Design review: a minibinder against N-(5'-phosphoribosyl)anthranilate isomerase

Target, the Verrucomicrobiota enzyme or possibly one domain of it: MCGLTSLRDARYAEQCGADYLGFILHRRSPRFVSPERFFEMRPALPPQKKVAVVVEPDEELLGEMLEAGFDFFQVHFRHTVEPALLRHWSTALRGERLWLAPKLPPGEDVPEAWFPLCAAVMLDTFSPDKFGGTGEVGDWAKFARHRVRYPTQQWILAGGLGPDNIGEAVRASGARFVDVNSGVEAAPGVKDLRKLERFTAELARARAALA

Starting binder, 70 residues: MKGIKFTPEERKKYEAMLKKLGAEPKDESDEEFGARLVEVAQNSPEAAKYPDLAWNILLDMAFKEKDARQ

Co-folded model of the target and the binder:
């Protein structure tokens, strides 16, 4: 569960069975939560693991989010960043707590060299209309191909997931770990419990059908 | 948005995204254009309807800002 901005929404996520609580540390996001604010909220948050969601963090942000007490770090980055930078993030954040969220061009696969650096790779399968087909339907087949080819790697499906598409997304992708944000919101940064409940119900049905 | 640059191809791409988010193209500098992309992604009523597109814009502008500082 990503994009949380309040204790109420964190408790909604817990009630619906979320395993992870994600907080966006990008200042320009309407869902921004600073490392300082997160630290203040943390004692009252549910016990689920806390994920810092960041964009190509610099040394200052690395230090701030390590001090804030997150359990995992989801790093969004361009696939063209220097390999040394990926290794630096892996060392600084510890690879067992690092989730890599690359922005990959269509048709490009995740390099195997990244797997030792992280605990999971997130594939955001949303594509803007002009660059990857429809903006509403993810490339779930690409996700499935990676999951099947590299079954020991943890894969996280993201991108436009919500109650109305999660059933097809799971069936098409085989994803066991999904990220949801705006598809369960009433407004940016405000979660809608009814949408959350529908999402978790549809997810449970899709998982049961695969078993 | 200081110092950011857009190629003509990038200008065309992001103008199409702005149009989908309810904003019309205008004749403006690269710095002004980048700032408006961020403003629209943050605040437009249409961005609330296309939140994944809005996030994509914010990511891309963060990447461009990082390039401009180097």

The site is mostly loops and strands, and the binder meets it chiefly with helix 4. The binder's W55, L59 and F63 lie against a target patch that includes I24, V55, H76 and F77, while its D60, E65 and D67 pair with the target's K103, R28 and R78. All structures and outcomes here are computed predictions, and none has been measured. Each design is built on the current lead and compared with it.

1. K66L changes a helix 4 lysine that lies against the target's E56 and hydrogen-bonds to its backbone. The modelled interaction gets stronger, and this becomes the current lead. Leucine contacts the target's E56 and R78, and the binder's F63 gains the target's H76. Covering the carbon stems of those charged side chains probably outweighs the lost hydrogen bond.

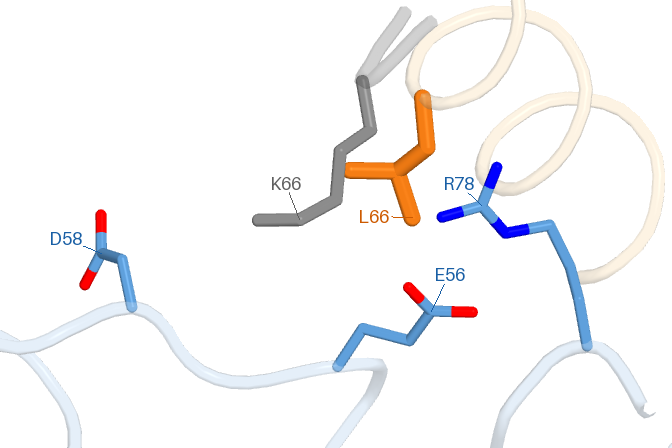
K66L beside the target's E56, D58 and R78, with the old side chain gray, the new one orange and target residues blue. The close-ups each come from a single predicted structure, whose polar contacts are dashed; some don't hold up in repeat predictions, and the text doesn't count them.

2. E65A removes the helix 4 carboxylate that forms a salt bridge with the target's R28. The result is a weaker modelled interaction. Alanine makes no lasting contact, which suggests that the charge pair is useful.

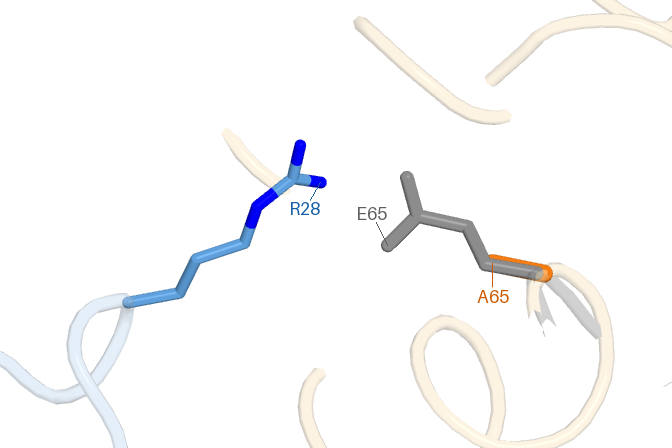
E65A near the target's R28.

3. F63K replaces a helix 4 ring that sits among the target's V55, E56, H76, F77, R78 and K103. The modelled interaction is much weaker, and no reliable placement of the binder emerges. Lysine likely fails to fill the ring's space, and it would bring positive charge near R78 and K103.

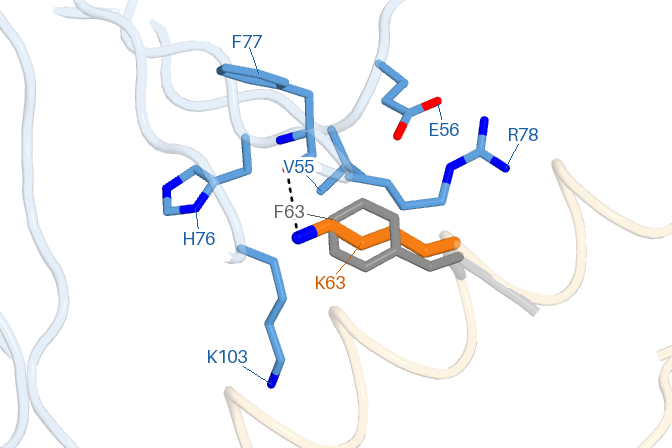
F63K with the target's V55, E56, H76, F77, R78 and K103.

4. E65D and L66H together shorten the acid paired with the target's R28 and replace the leucine against its E56 and R78. This design weakens the modelled interaction. Aspartate keeps the salt bridge, but histidine only grazes the leucine's partners, and the binder's F63 loses the target's H76. Poorer packing is a plausible cause, though the two substitutions cannot be separated.

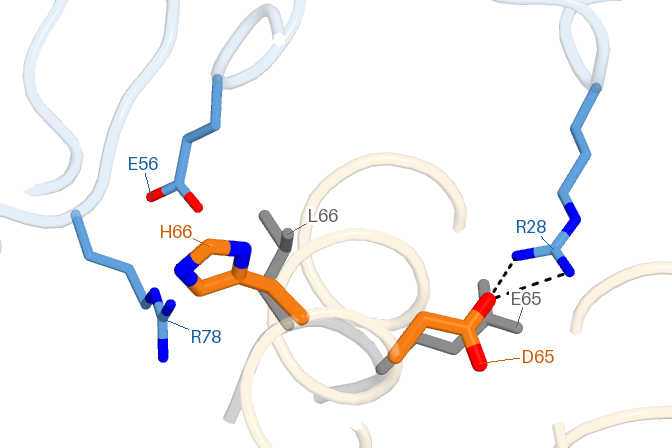
E65D and L66H with the target's R28, E56 and R78.

5. W55F shrinks the helix 4 aromatic that touches the target's I24, H26 and H76. The modelled interaction becomes weaker. Phenylalanine keeps only H76, and the binder's Q42 loses its packing against the target's R28. Tryptophan's larger ring system seems necessary to span this patch.

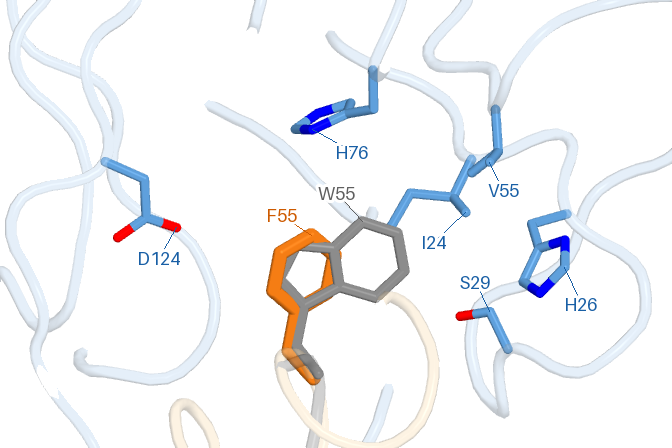
W55F among the target's I24, H26, V55 and H76.

6. A62I enlarges a helix 4 alanine that just brushes the target's H26 and V55. The modelled interaction is essentially unchanged, and the current lead stays. Isoleucine rests against H26, but the binder's V38, Q42 and L58 all lose packing with the target's R28, so gain and loss may cancel.

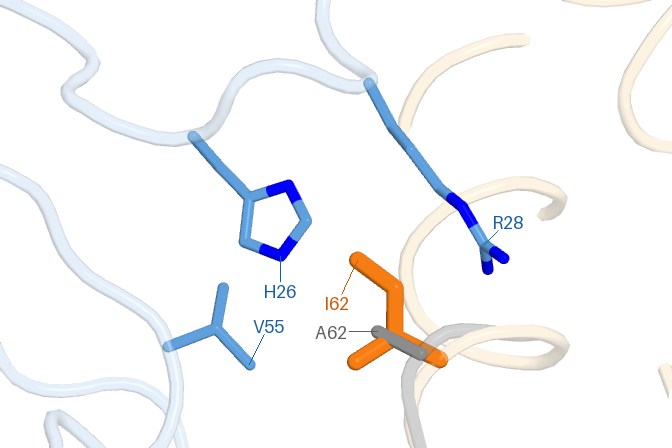
A62I near the target's H26, R28 and V55.

7. L58R and F63Y alter the helix 4 leucine against the target's R28 and the ring beside its H76 and F77. Here the modelled interaction is far weaker, with no dependable binding arrangement. The new arginine could repel R28, or the tyrosine hydroxyl could crowd its pocket; either or both may be responsible.

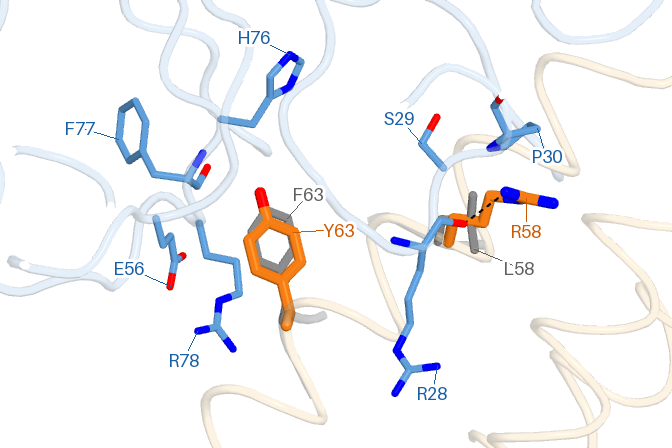
L58R and F63Y with the target's R28, P30, H76, F77 and R78.

8. K20I and D52L change a helix 1 lysine with no persistent contact and a helix 4 aspartate that touches the target's F126 and hydrogen-bonds to its S182 and G160 backbone. The pair makes the modelled interaction weaker. The binder's I20 and L53 reach the target's F131, and L52 lies against F126, G159 and G160. The aspartate's hydrogen bonds disappear, however, as does the one from the binder's N56 to the target's K103. The added packing may not repay these polar losses.

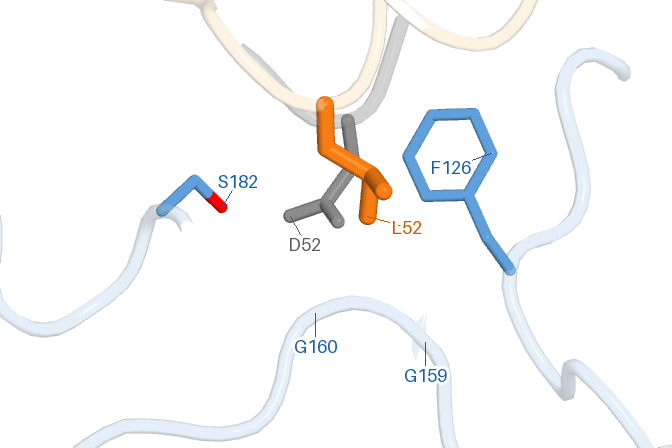
D52L with the target's F126, G159, G160 and S182.

9. E65F puts an aromatic ring in place of the glutamate paired with the target's R28. The modelled interaction weakens sharply. The ring hardly meets R28 and the salt bridge is gone, although the contacts do not explain why this costs more than alanine does.

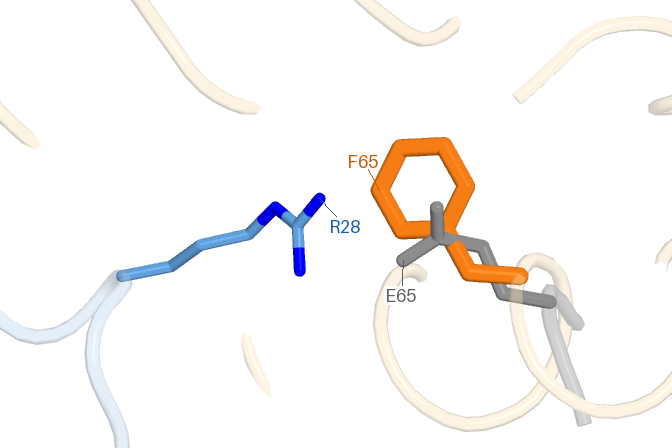
E65F beside the target's R28.

10. L66G strips away the side chain that covers the target's E56 and R78. A weaker modelled interaction follows. Glycine retains only a glancing contact with R78 and may also loosen the helix, consistent with leucine's packing being useful.

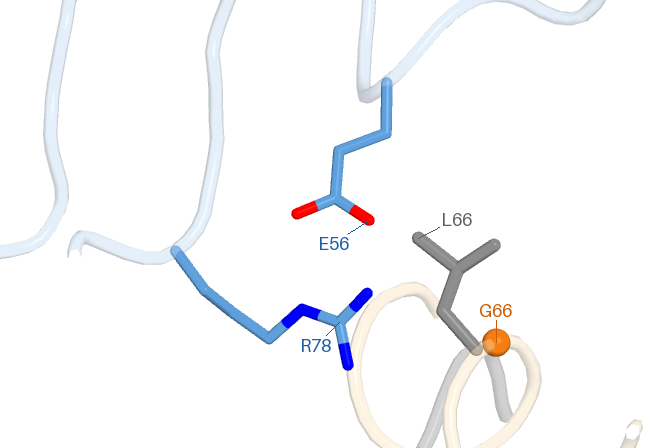
L66G with the target's E56 and R78.

11. F63D swaps the ring enclosed by the target's V55, H76, F77 and their neighbours for a short acid. The modelled interaction gets much weaker, and the prediction settles on no trustworthy complex. Even with the target's R78 and K103 nearby, this pocket appears to need nonpolar bulk more than a complementary charge.

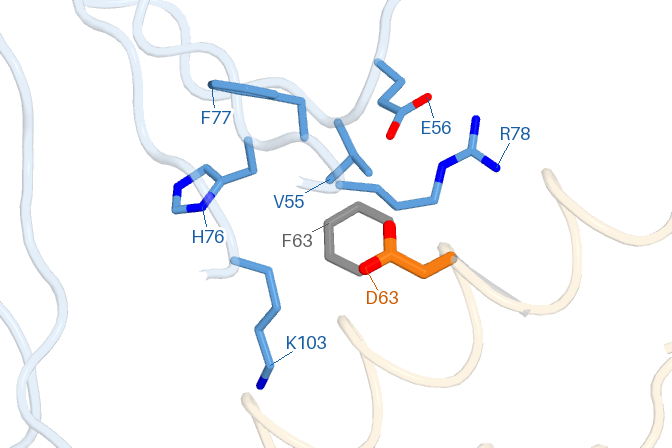
F63D laid onto the earlier design's pose, with the target's V55, E56, H76, F77, R78 and K103.

12. M1Q and F63M change the binder's first residue, which skims the target's R28, and the same pocket-filling ring. The modelled interaction comes out weaker. Glutamine skims R28 as before, while M63 keeps the target's H76, F77, R78 and K103 but misses V55 and E56. The binder's V38 and W55 also lose the target's R28 and H76, respectively. Methionine probably fills the pocket only partly, though its effect is not isolated.

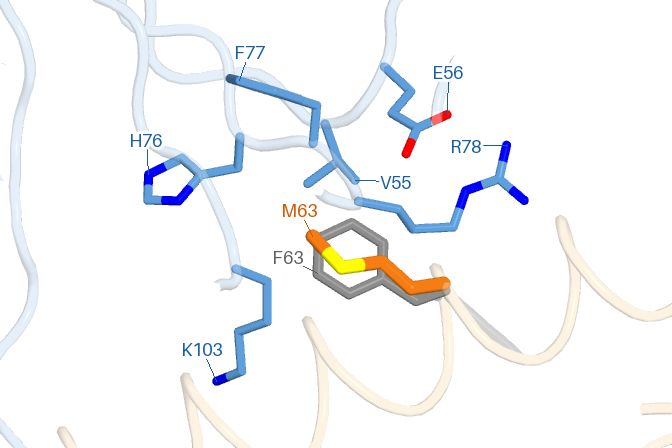
F63M with the target's V55, E56, H76, F77, R78 and K103.

13. D52I and L58E replace the aspartate bonded to the target's G160 and S182 and the leucine against its R28. The modelled interaction becomes far weaker. The binder shifts, bringing I52 to the target's G135 and E136, while E58 only grazes P30. The binder's M17 leaves the target's P128, and its V38 and Q42 lose packing with R28. Losing polar and nonpolar anchors together may unseat the helix, but neither substitution can be singled out.

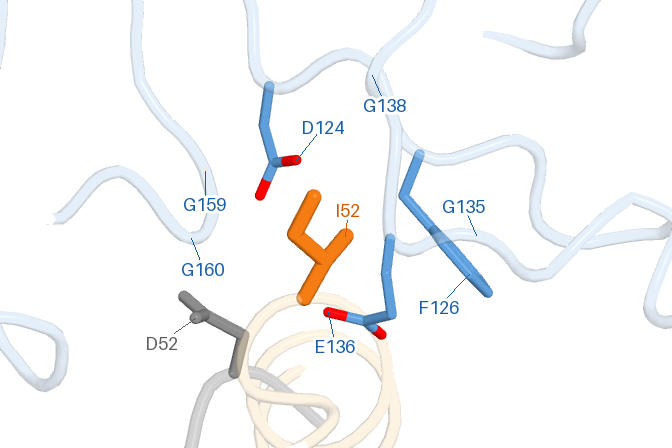
D52I with the target's F126, G135, E136, G159 and G160.

14. N56Q lengthens a helix 4 amide that hydrogen-bonds to the target's K103 and touches its F126. The modelled interaction strengthens, making this the current lead, with L66 retained. Glutamine keeps both contacts and adds a hydrogen bond to the target's D124. The extra methylene apparently lets one amide bridge oppositely charged side chains.

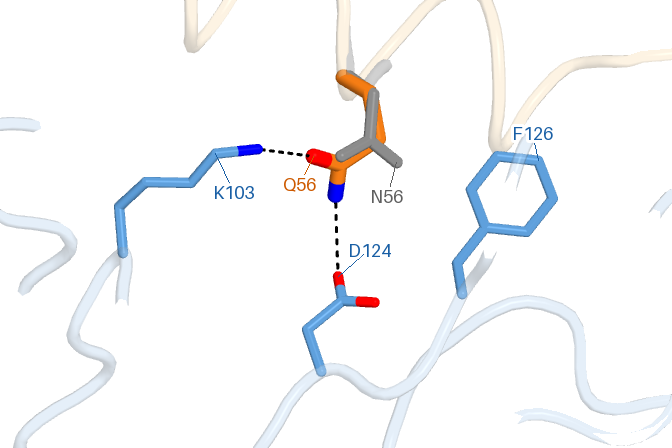
N56Q with the target's K103, D124 and F126.

15. P51T replaces a helix 4 proline that rests against the target's S182. The modelled interaction stays about level, so the substitution is not carried forward. Threonine keeps S182 and hydrogen-bonds to the target's R31 and E185. Those bonds may merely offset the cost of displacing water or giving up proline's rigidity.

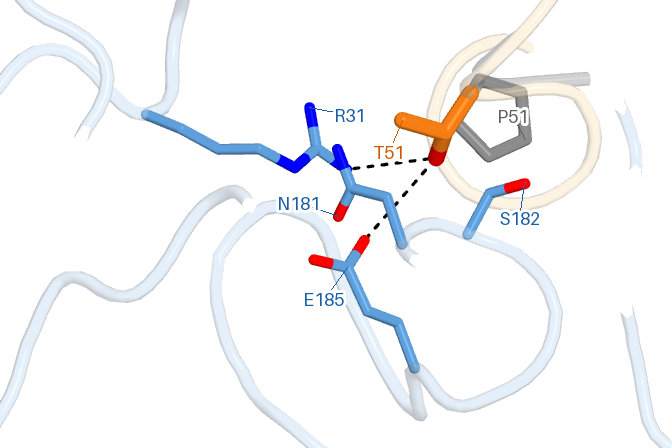
P51T with the target's R31, N181, S182 and E185.

16. K20I and Y50K change the helix 1 lysine, now lightly touching the target's P128 and F131, and a loop tyrosine lying against F131. Together they give a stronger modelled interaction and become the current lead. I20 contacts the target's G133, K50 has no stable partner, and the binder's P51 gains the target's R31, while its D52 and Q56 lose F126. These contacts offer no clear explanation, and since design 8 also pairs K20I with another substitution, neither earns the credit alone.

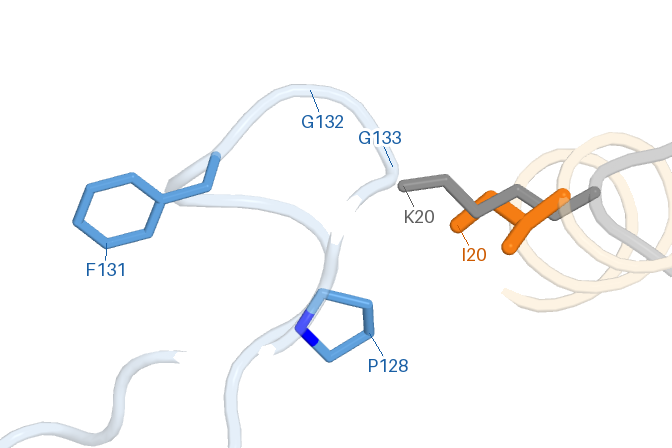
K20I near the target's P128, F131, G132 and G133.

17. F63T puts a small branched side chain in place of the ring among the target's V55, E56, H76, F77, R78 and K103. The modelled interaction is greatly weakened. Threonine reaches only R78, presumably leaving most of the pocket empty.

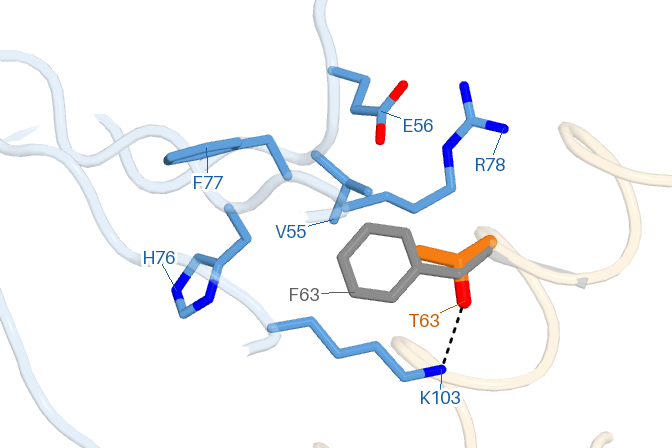
F63T with the target's V55, E56, H76, F77, R78 and K103.

The best design overall is design 16, which carries K20I, Y50K, N56Q and K66L. Its modelled interaction is far stronger than that of the start, and its interface is predicted with confidence.

Final binder: MKGIKFTPEERKKYEAMLKILGAEPKDESDEEFGARLVEVAQNSPEAAKKPDLAWQILLDMAFKELDARQ

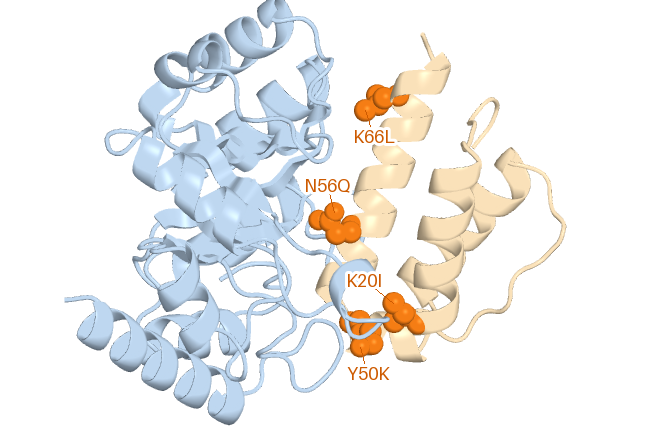
The final complex, with the target pale blue, the binder pale orange and side chains that differ from the start as orange spheres.

The predictions favor a helix with large aromatics at binder positions 55 and 63: tryptophan across the target's I24, H26 and H76, and phenylalanine in the pocket around V55, H76 and F77. Leucine at binder position 66 suits the target's E56 and R78. They also favor polar partners around this core, with an acid at 65 for the target's R28 and glutamine at 56 to bridge its K103 and D124.

The binder's D52 and L58 look worth keeping, although the evidence comes only from paired substitutions, and I20 and K50 are supported only together. Its L59, D60 and D67 contact the target but are untested, as is K13, which sits near the like-charged K103 of the target.

The predictions argue against charged or small residues at binder position 63, a smaller ring at 55, glycine at 66 and loss of the acid at 65. Extra contacts at 51 or 62 bring no predicted gain, so each new contact should be weighed against what it displaces.